User: My starting design is a 92-residue minibinder against a helix-hairpin-helix domain-containing protein from Cystobacterineae.

Target: MRAAWGLLALVLLVGKPGVADAARLRTQYSGVVNLNEATAAELDLLPGVGDSAAQRIIQHRGKRPFQRVEELVRVKGFGRKKFLKLKPHLTLSGPTTLKVEQVPPPPEGKEVVATNN

Starting binder: MTIEELIEKSAELVKEHPYLKEKHEELAEDAEIAKKNGEEVPIQEYIEMFEGNIWLFEEVIESSEISPEERKERYEALRKMKNLLEQYVREQ

Structure prediction before any mutation:
Amino acid sequence: MRAAWGLLALVLLVGKPGVADAARLRTQYSGVVNLNEATAAELDLLPGVGDSAAQRIIQHRGKRPFQRVEELVRVKGFGRKKFLKLKPHLTLSGPTTLKVEQVPPPPEGKEVVATNN
Amino acid sequence: MTIEELIEKSAELVKEHPYLKEKHEELAEDAEIAKKNGEEVPIQEYIEMFEGNIWLFEEVIESSEISPEERKERYEALRKMKNLLEQYVREQ
């Protein structure tokens, strides 16, 4: 209704916290993903890993479970370069604990010499 | 070289190097799908994958996990397929 719906839409746009203040949020990753046990959704959280890449990991582990994280390079779309980026977030043991957070960017606003000062 | 010629040469490598069979089948399947959909085969992704596999045998897999003869055979197989894919890319 009325202003409430319009306010809701505006609030949703403004309600994206930090859009105006933080220019754009950075994605920060912490924790690990168990290559042999993680769900497709958990794998999809990894940087540069979308749904099709996550499905390829699952298909691979269904044939032969990973015996070491480096074996990710055997999966199409995961060359050495991408593997090395992901390595800090990969494990074969224990639960998936990966967390993905949106953090304020560095002060790109320092270019905001035009900010009201 | 055409994508059909690439797949034929890949199949010949599999006869000499059976270790390549699964990756050849993936490449052939991707080529069939790409032809049906009017798309290009992601050859660069395959090249990067084979480079990663070579690195795996060079730097990660210990000598106790595989005989020297088997390691040499797999390394040779991977390099031949990677070289074939690189030739295809250069000729495009």

How does it sit on the target?

Reply: Every structure and outcome here is computed rather than measured. The binder's helix 3 supplies most of the interface. Its Trp55 rests against target Glu70, Val73, Arg80 and Phe83, and its Leu56 against target Glu70, Glu71, Val73 and Arg74. Binder Tyr46, Met49, Asn53 and Val60 extend the contact along the target from Lys76 to Arg68.

Around them, binder Glu22, Asp30 and Glu65 form salt bridges with target Arg64, Lys76 and Arg68, respectively, and binder Lys23 hydrogen-bonds to the backbone of target Arg74. Each trial mutates the best binder so far, the parent, and is compared with it.

User: Does binding survive Tyr46Trp with Glu65Asp intact?

Reply: No, it is predicted to weaken greatly. In the parent, Tyr46 lies against target Lys76, and Glu65 reaches from a loop to target Arg68. The variant cannot be placed reliably on the target, and this trial alone cannot separate the larger ring's effect from the shorter acid's.

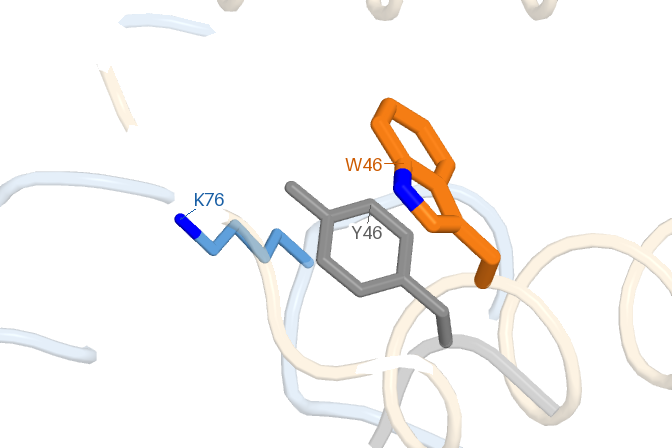
Tyr46Trp beside target Lys76, with the old side chain gray, the new one orange and the target blue. In every panel, a dashed line is a polar contact in that particular model; a bond that most other predictions lack is treated as absent in the text.

User: Rate Leu56Glu: helps, hurts, or neutral?

Reply: It hurts predicted binding. Glu56 gains a salt bridge with target Arg74 but sits near the negative target Glu71, and of leucine's packing partners only Val73 remains. Binder Val60 also loses target Arg68. Repulsion and lost packing probably outweigh the new bridge.

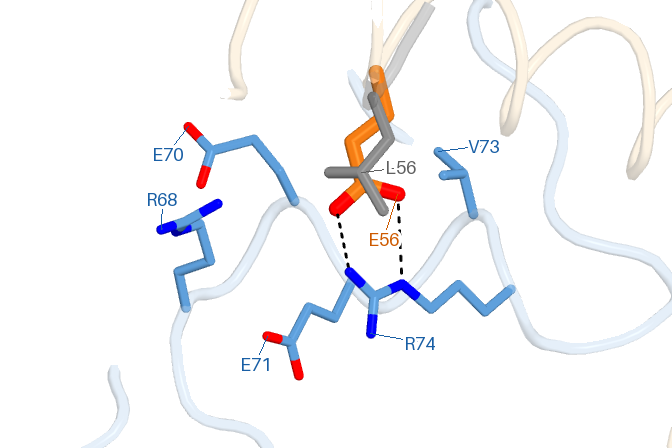
Leu56Glu among target Glu70, Glu71, Val73 and Arg74.

User: How would you describe the impact of Leu56Ile on binding?

Reply: Negative, the prediction says. Isoleucine keeps target Glu70, Val73 and Arg74 but loses Glu71. It is also hydrophobic but branches closer to the backbone, so shape seems to matter here.

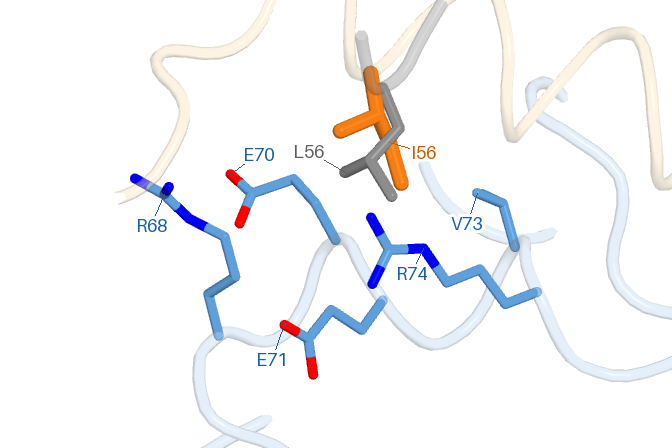
Leu56Ile with target Glu70, Glu71, Val73 and Arg74.

User: Does binding survive Glu65Asp alone?

Reply: No, modelled binding falls steeply, and no dependable pose emerges. Aspartate keeps the charge but is one carbon shorter, perhaps too short to bridge to target Arg68. This mutation could account for the first trial's loss, leaving the effect of Tyr46Trp unknown.

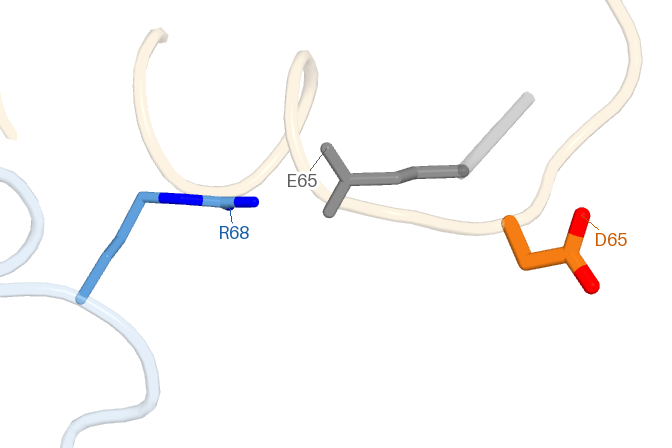
Glu65Asp near target Arg68, with the variant laid onto the parent's pose.

User: Does Tyr19Phe with Phe57His help, hurt, or neither?

Reply: It is predicted to hurt badly, leaving the binder's placement uncertain. In the parent, Tyr19 in helix 2 has no stable target contact, and Phe57 in helix 3 only grazes target Arg74. Those contacts don't explain so large a loss.

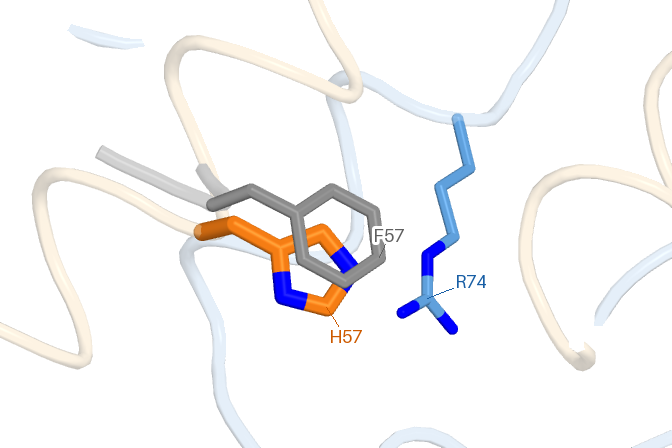
Phe57His beside target Arg74.

User: What is the impact of Pro42Tyr with Trp55Glu?

Reply: Strongly negative in the prediction, with no trustworthy pose. Loop residue Pro42 only brushes target Lys76, whereas Trp55 covers target Glu70, Val73, Arg80 and Phe83. Trading that broad ring for an acid plausibly destroys the packing, though losing the proline may also alter the loop.

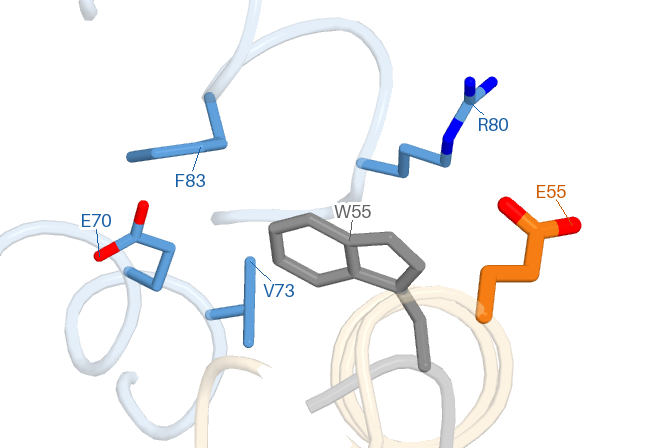
Trp55Glu among target Glu70, Val73, Arg80 and Phe83.

User: Does binding survive Glu62Pro intact?

Reply: Yes, and it is predicted to improve, so this becomes the parent. Glu62 has no lasting target contact, and Pro62 only skims target Arg68, but binder Ile61 now takes over from Val60 against that arginine. Proline restricts the backbone and may hold this loop in a useful shape.

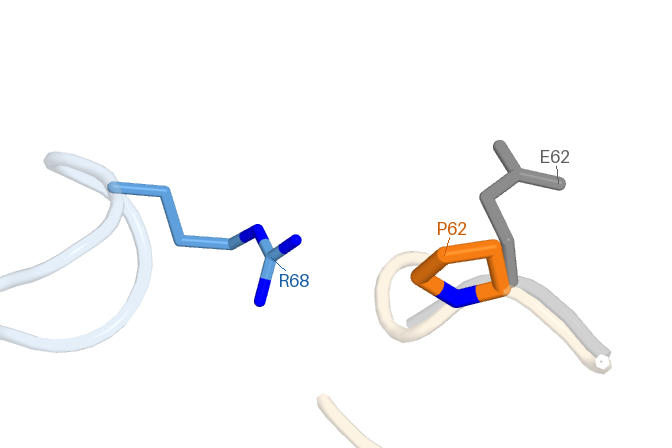
Glu62Pro near target Arg68.

User: Rate Glu45Ser with Ile61Gln.

Reply: They hurt computed binding severely. Glu45 in helix 3 lies against target Lys76 and Gly77, while serine holds neither. Gln61 hardly meets target Arg68, where isoleucine sits, and binder Glu65 loses its salt bridge. Two patches suffer together, so neither mutation takes sole blame.

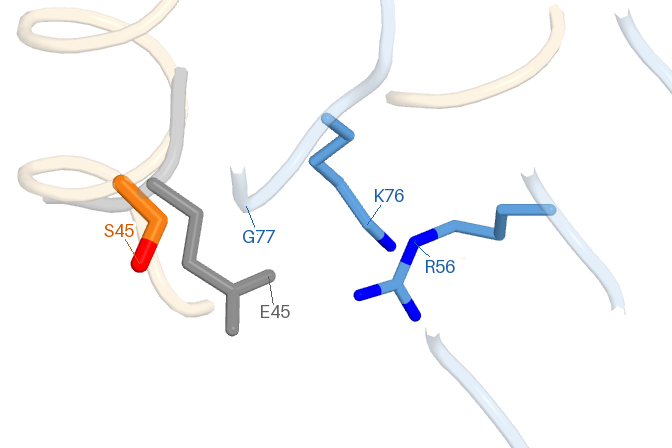
Glu45Ser with target Arg56, Lys76 and Gly77.

User: How would you describe the impact of Glu65Gln?

Reply: Negative, as modelled. Glutamine has glutamate's length without its charge, and the salt bridge to target Arg68 fades to a faint touch. Binder Ile61 loses that arginine too. Together with Glu65Asp, this suggests the position needs both charge and reach.

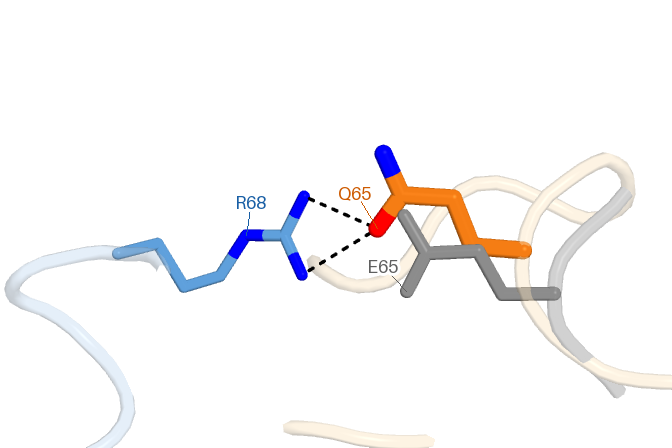
Glu65Gln beside target Arg68.

User: Does binding hold up under Asp30Glu with Val60Met?

Reply: No, it is expected to weaken sharply. Yet Glu30 in helix 2 keeps the bridge to target Lys76, and Met60 meets target Glu70 as valine does. Both side chains are longer, but the contacts leave the loss unexplained.

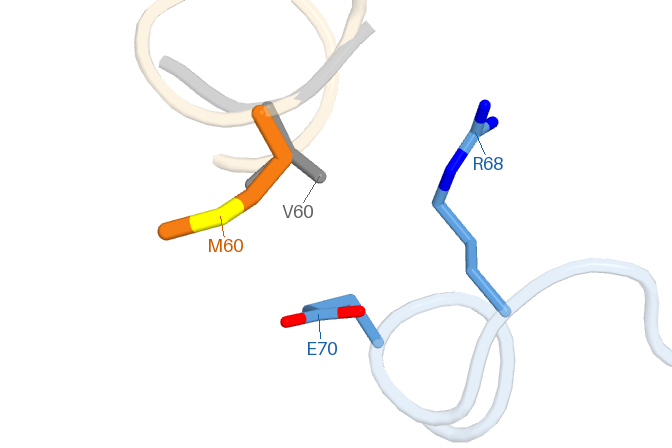
Val60Met with target Arg68 and Glu70.

User: Rate Glu22Leu with Ile61Leu: helps, hurts, or neutral?

Reply: The pair hurts in the prediction. In this parent, Glu22 in helix 2 pairs with target Lys63, and the uncharged leucine loses that contact. Leu61 still leans on target Arg68. The missing salt bridge is the more visible explanation, though neither mutation is tested alone.

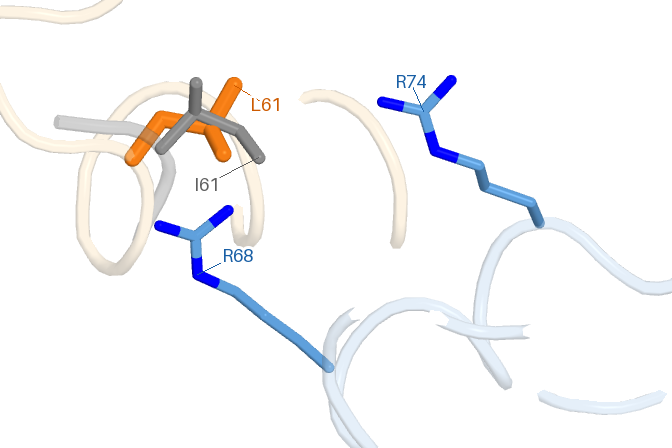
Ile61Leu with target Arg68 and Arg74.

User: What impact does Ile7Val with Tyr75Leu have?

Reply: A positive one on predicted binding, and both join the parent. Neither position, in helices 1 and 4 respectively, holds a target contact before or after. The binder's own Arg74 now lies near target Arg74, a meeting of like charges that cannot explain a gain. The binder's internal packing may change.

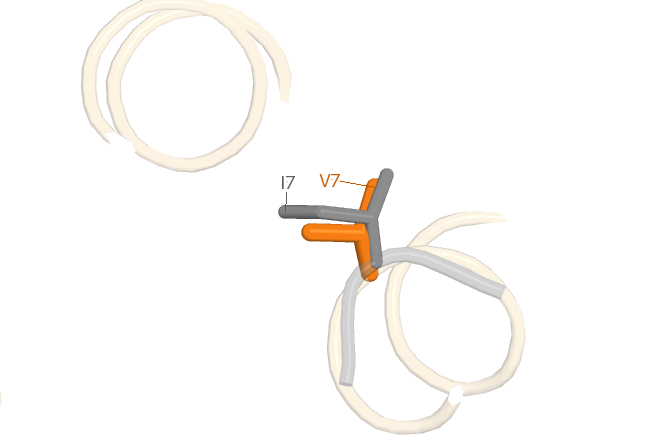
Ile7Val, with no target residue close enough to draw.

User: Does binding survive Glu26Asp with Met49Arg intact?

Reply: No, computed binding is much weaker. Asp26 loses glutamate's light touch on target Lys76. Met49 spans target Arg74, Val75 and Lys76, while arginine keeps only Lys76. Binder Lys23 also loses its hydrogen bond, and Tyr46 and Asn53 lose packing. A positive side chain probably suits this basic stretch poorly, though Asp26 may contribute.

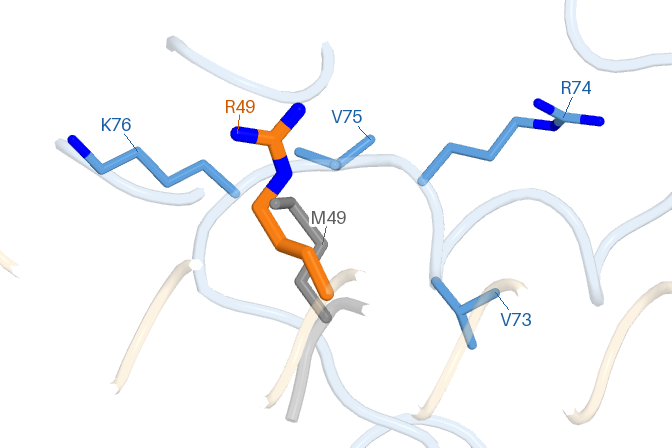
Met49Arg along target Val73, Arg74, Val75 and Lys76.

User: How do you rate Asn53Met with Phe57Tyr?

Reply: They help predicted binding, and both are carried forward. Met53 gives up asparagine's hydrogen bond to the backbone of target Val73 but stays against target Arg74, whose carbon chain may suit methionine. Tyr57 adds a hydroxyl and hydrogen-bonds to that arginine, which phenylalanine only grazes. Either mutation could be responsible.

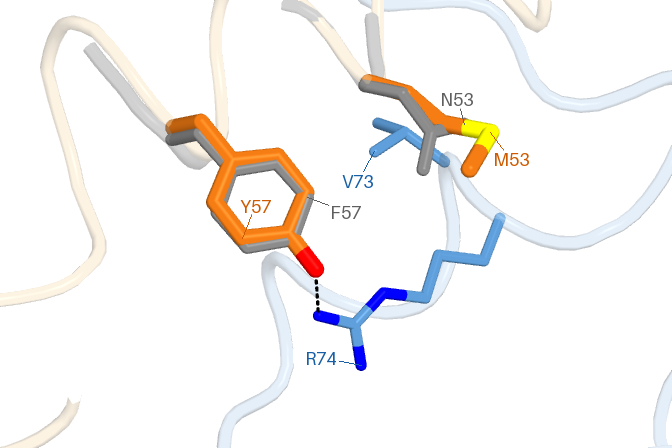
Asn53Met and Phe57Tyr beside target Val73 and Arg74.

User: How would you describe the impact of Gly52Trp?

Reply: Very negative, by the prediction. Gly52 in helix 3 just brushes target Val73 and Arg80, and the tryptophan variant finds no convincing placement. Having no side chain probably lets the helix approach closely, which a bulky ring would prevent.

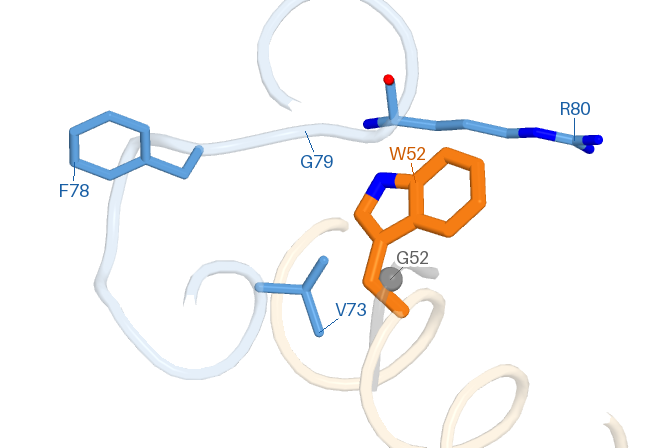
Gly52Trp among target Val73, Phe78, Gly79 and Arg80.

User: Does binding withstand Asp30Ile with Leu56Ile?

Reply: No, it is predicted to weaken. Ile30 cannot bridge to target Lys76, although binder Glu45 picks up that role. Ile56 loses target Arg74, and the two chains' Arg74 residues separate. Leu56Ile alone is unfavorable in an earlier parent, so the cost of Asp30Ile is unclear.

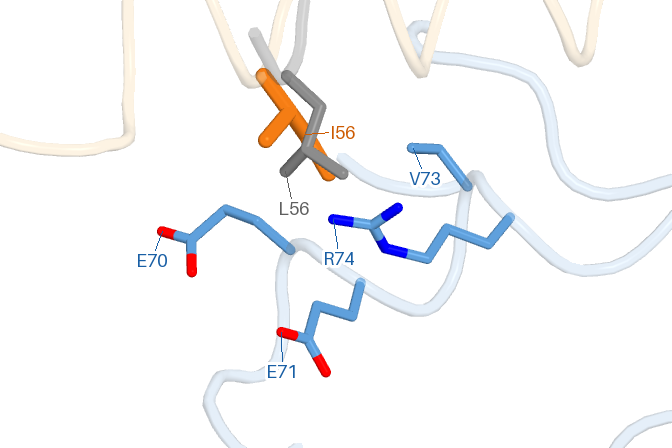
Leu56Ile against target Glu70, Glu71, Val73 and Arg74.

User: Rate Glu45Thr with Gly52Asn.

Reply: They hurt modelled binding greatly. Both sites make fuller contact than before, Thr45 with target Lys76 and Asn52 with target Val73, and binder Tyr19 gains a hydrogen bond to target Arg74. However, binder Glu22 loses its bridge to target Arg64, and binder Leu56 loses target Glu71. Added bulk at position 52 may shift the whole fit, though Thr45 could share the blame.

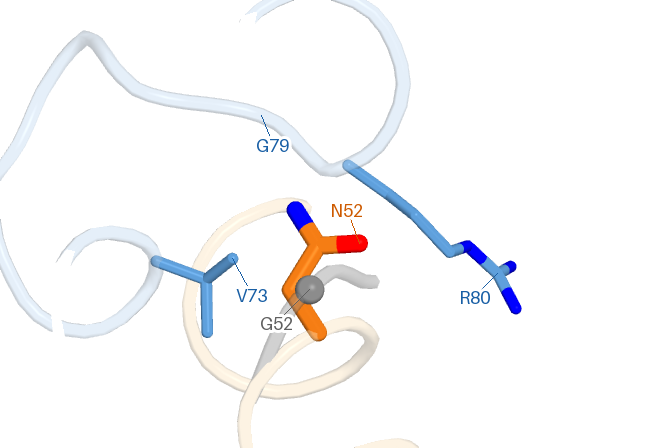
Gly52Asn near target Val73, Gly79 and Arg80.

User: What is the impact of Gly52Ile with Leu56His?

Reply: Heavily negative, as computed, with no reliable pose to inspect. Isoleucine may crowd target Val73 and Arg80, while the polar histidine ring may fit poorly where leucine nestles. Both readings agree with earlier trials, but their shares are unknown.

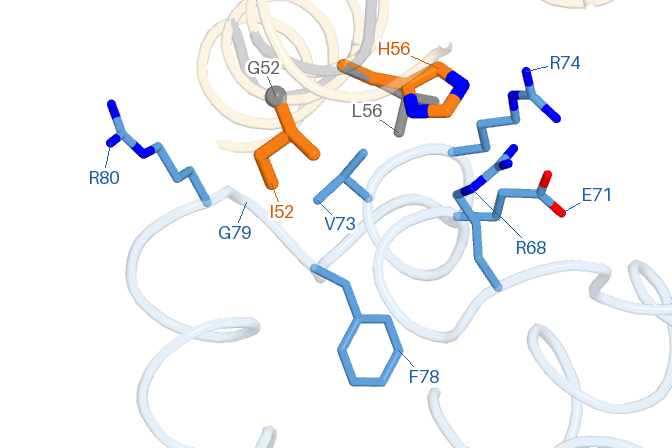
Gly52Ile and Leu56His laid onto the parent's pose, near target Glu71, Val73, Arg74 and Arg80.

User: Does binding survive Tyr57Phe intact?

Reply: Yes, predicted binding is about the same, and the parent keeps Tyr57. The hydrogen bond to target Arg74 gives way to a glancing contact, while binder Met49 gains contact with target Val75. The hydroxyl seems dispensable, which points to Asn53Met as the likelier source of the earlier paired gain.

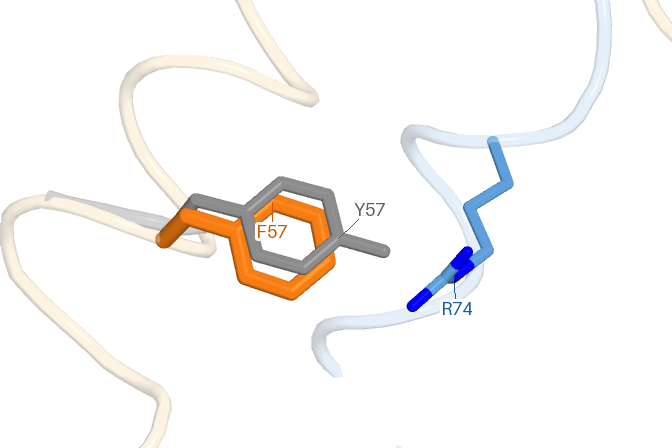
Tyr57Phe beside target Arg74.

User: Which design is best overall?

Reply: The one carrying Ile7Val, Asn53Met, Phe57Tyr, Glu62Pro and Tyr75Leu. Its predicted binding is far better than the start's, and its interface is modelled with confidence.

Final binder: MTIEELVEKSAELVKEHPYLKEKHEELAEDAEIAKKNGEEVPIQEYIEMFEGMIWLYEEVIPSSEISPEERKERLEALRKMKNLLEQYVREQ

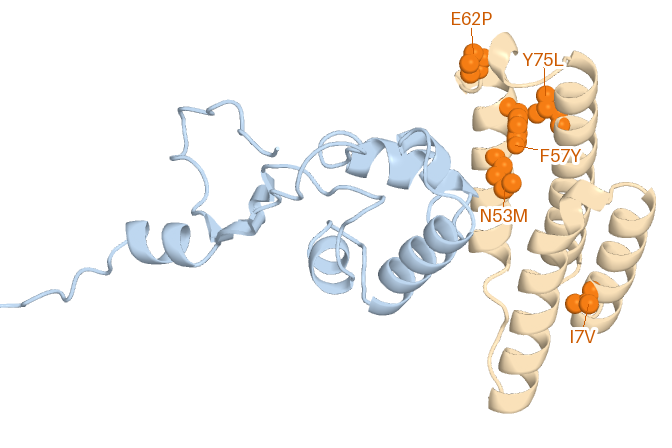
The final complex, with the target pale blue, the binder pale orange and side chains that differ from the start as orange spheres.

User: What does this target want from a binder?

Reply: The predictions favor a largely hydrophobic helix face against the target surface around Val73 and Arg74. On the binder, that means leucine at 56, tiny glycine at 52 and, judging from paired mutations, a broad tryptophan at 55 and methionines at 49 and 53. Position 57 accepts phenylalanine or tyrosine.

At the edges, they favor acids facing the target's basic residues: most clearly binder Glu65 for target Arg68, and more tentatively binder Glu22 for target Lys63 and Arg64, and binder Asp30 for target Lys76. Proline at loop position 62 is favored too, as is the binder's Val7 and Leu75 pair away from the interface.

They argue against bulk at 52, an acid or different branching at 56, shortening or neutralizing Glu65, and probably charges at 49 or 55. Even a mutation that adds a contact can lower predicted binding when the surrounding fit suffers.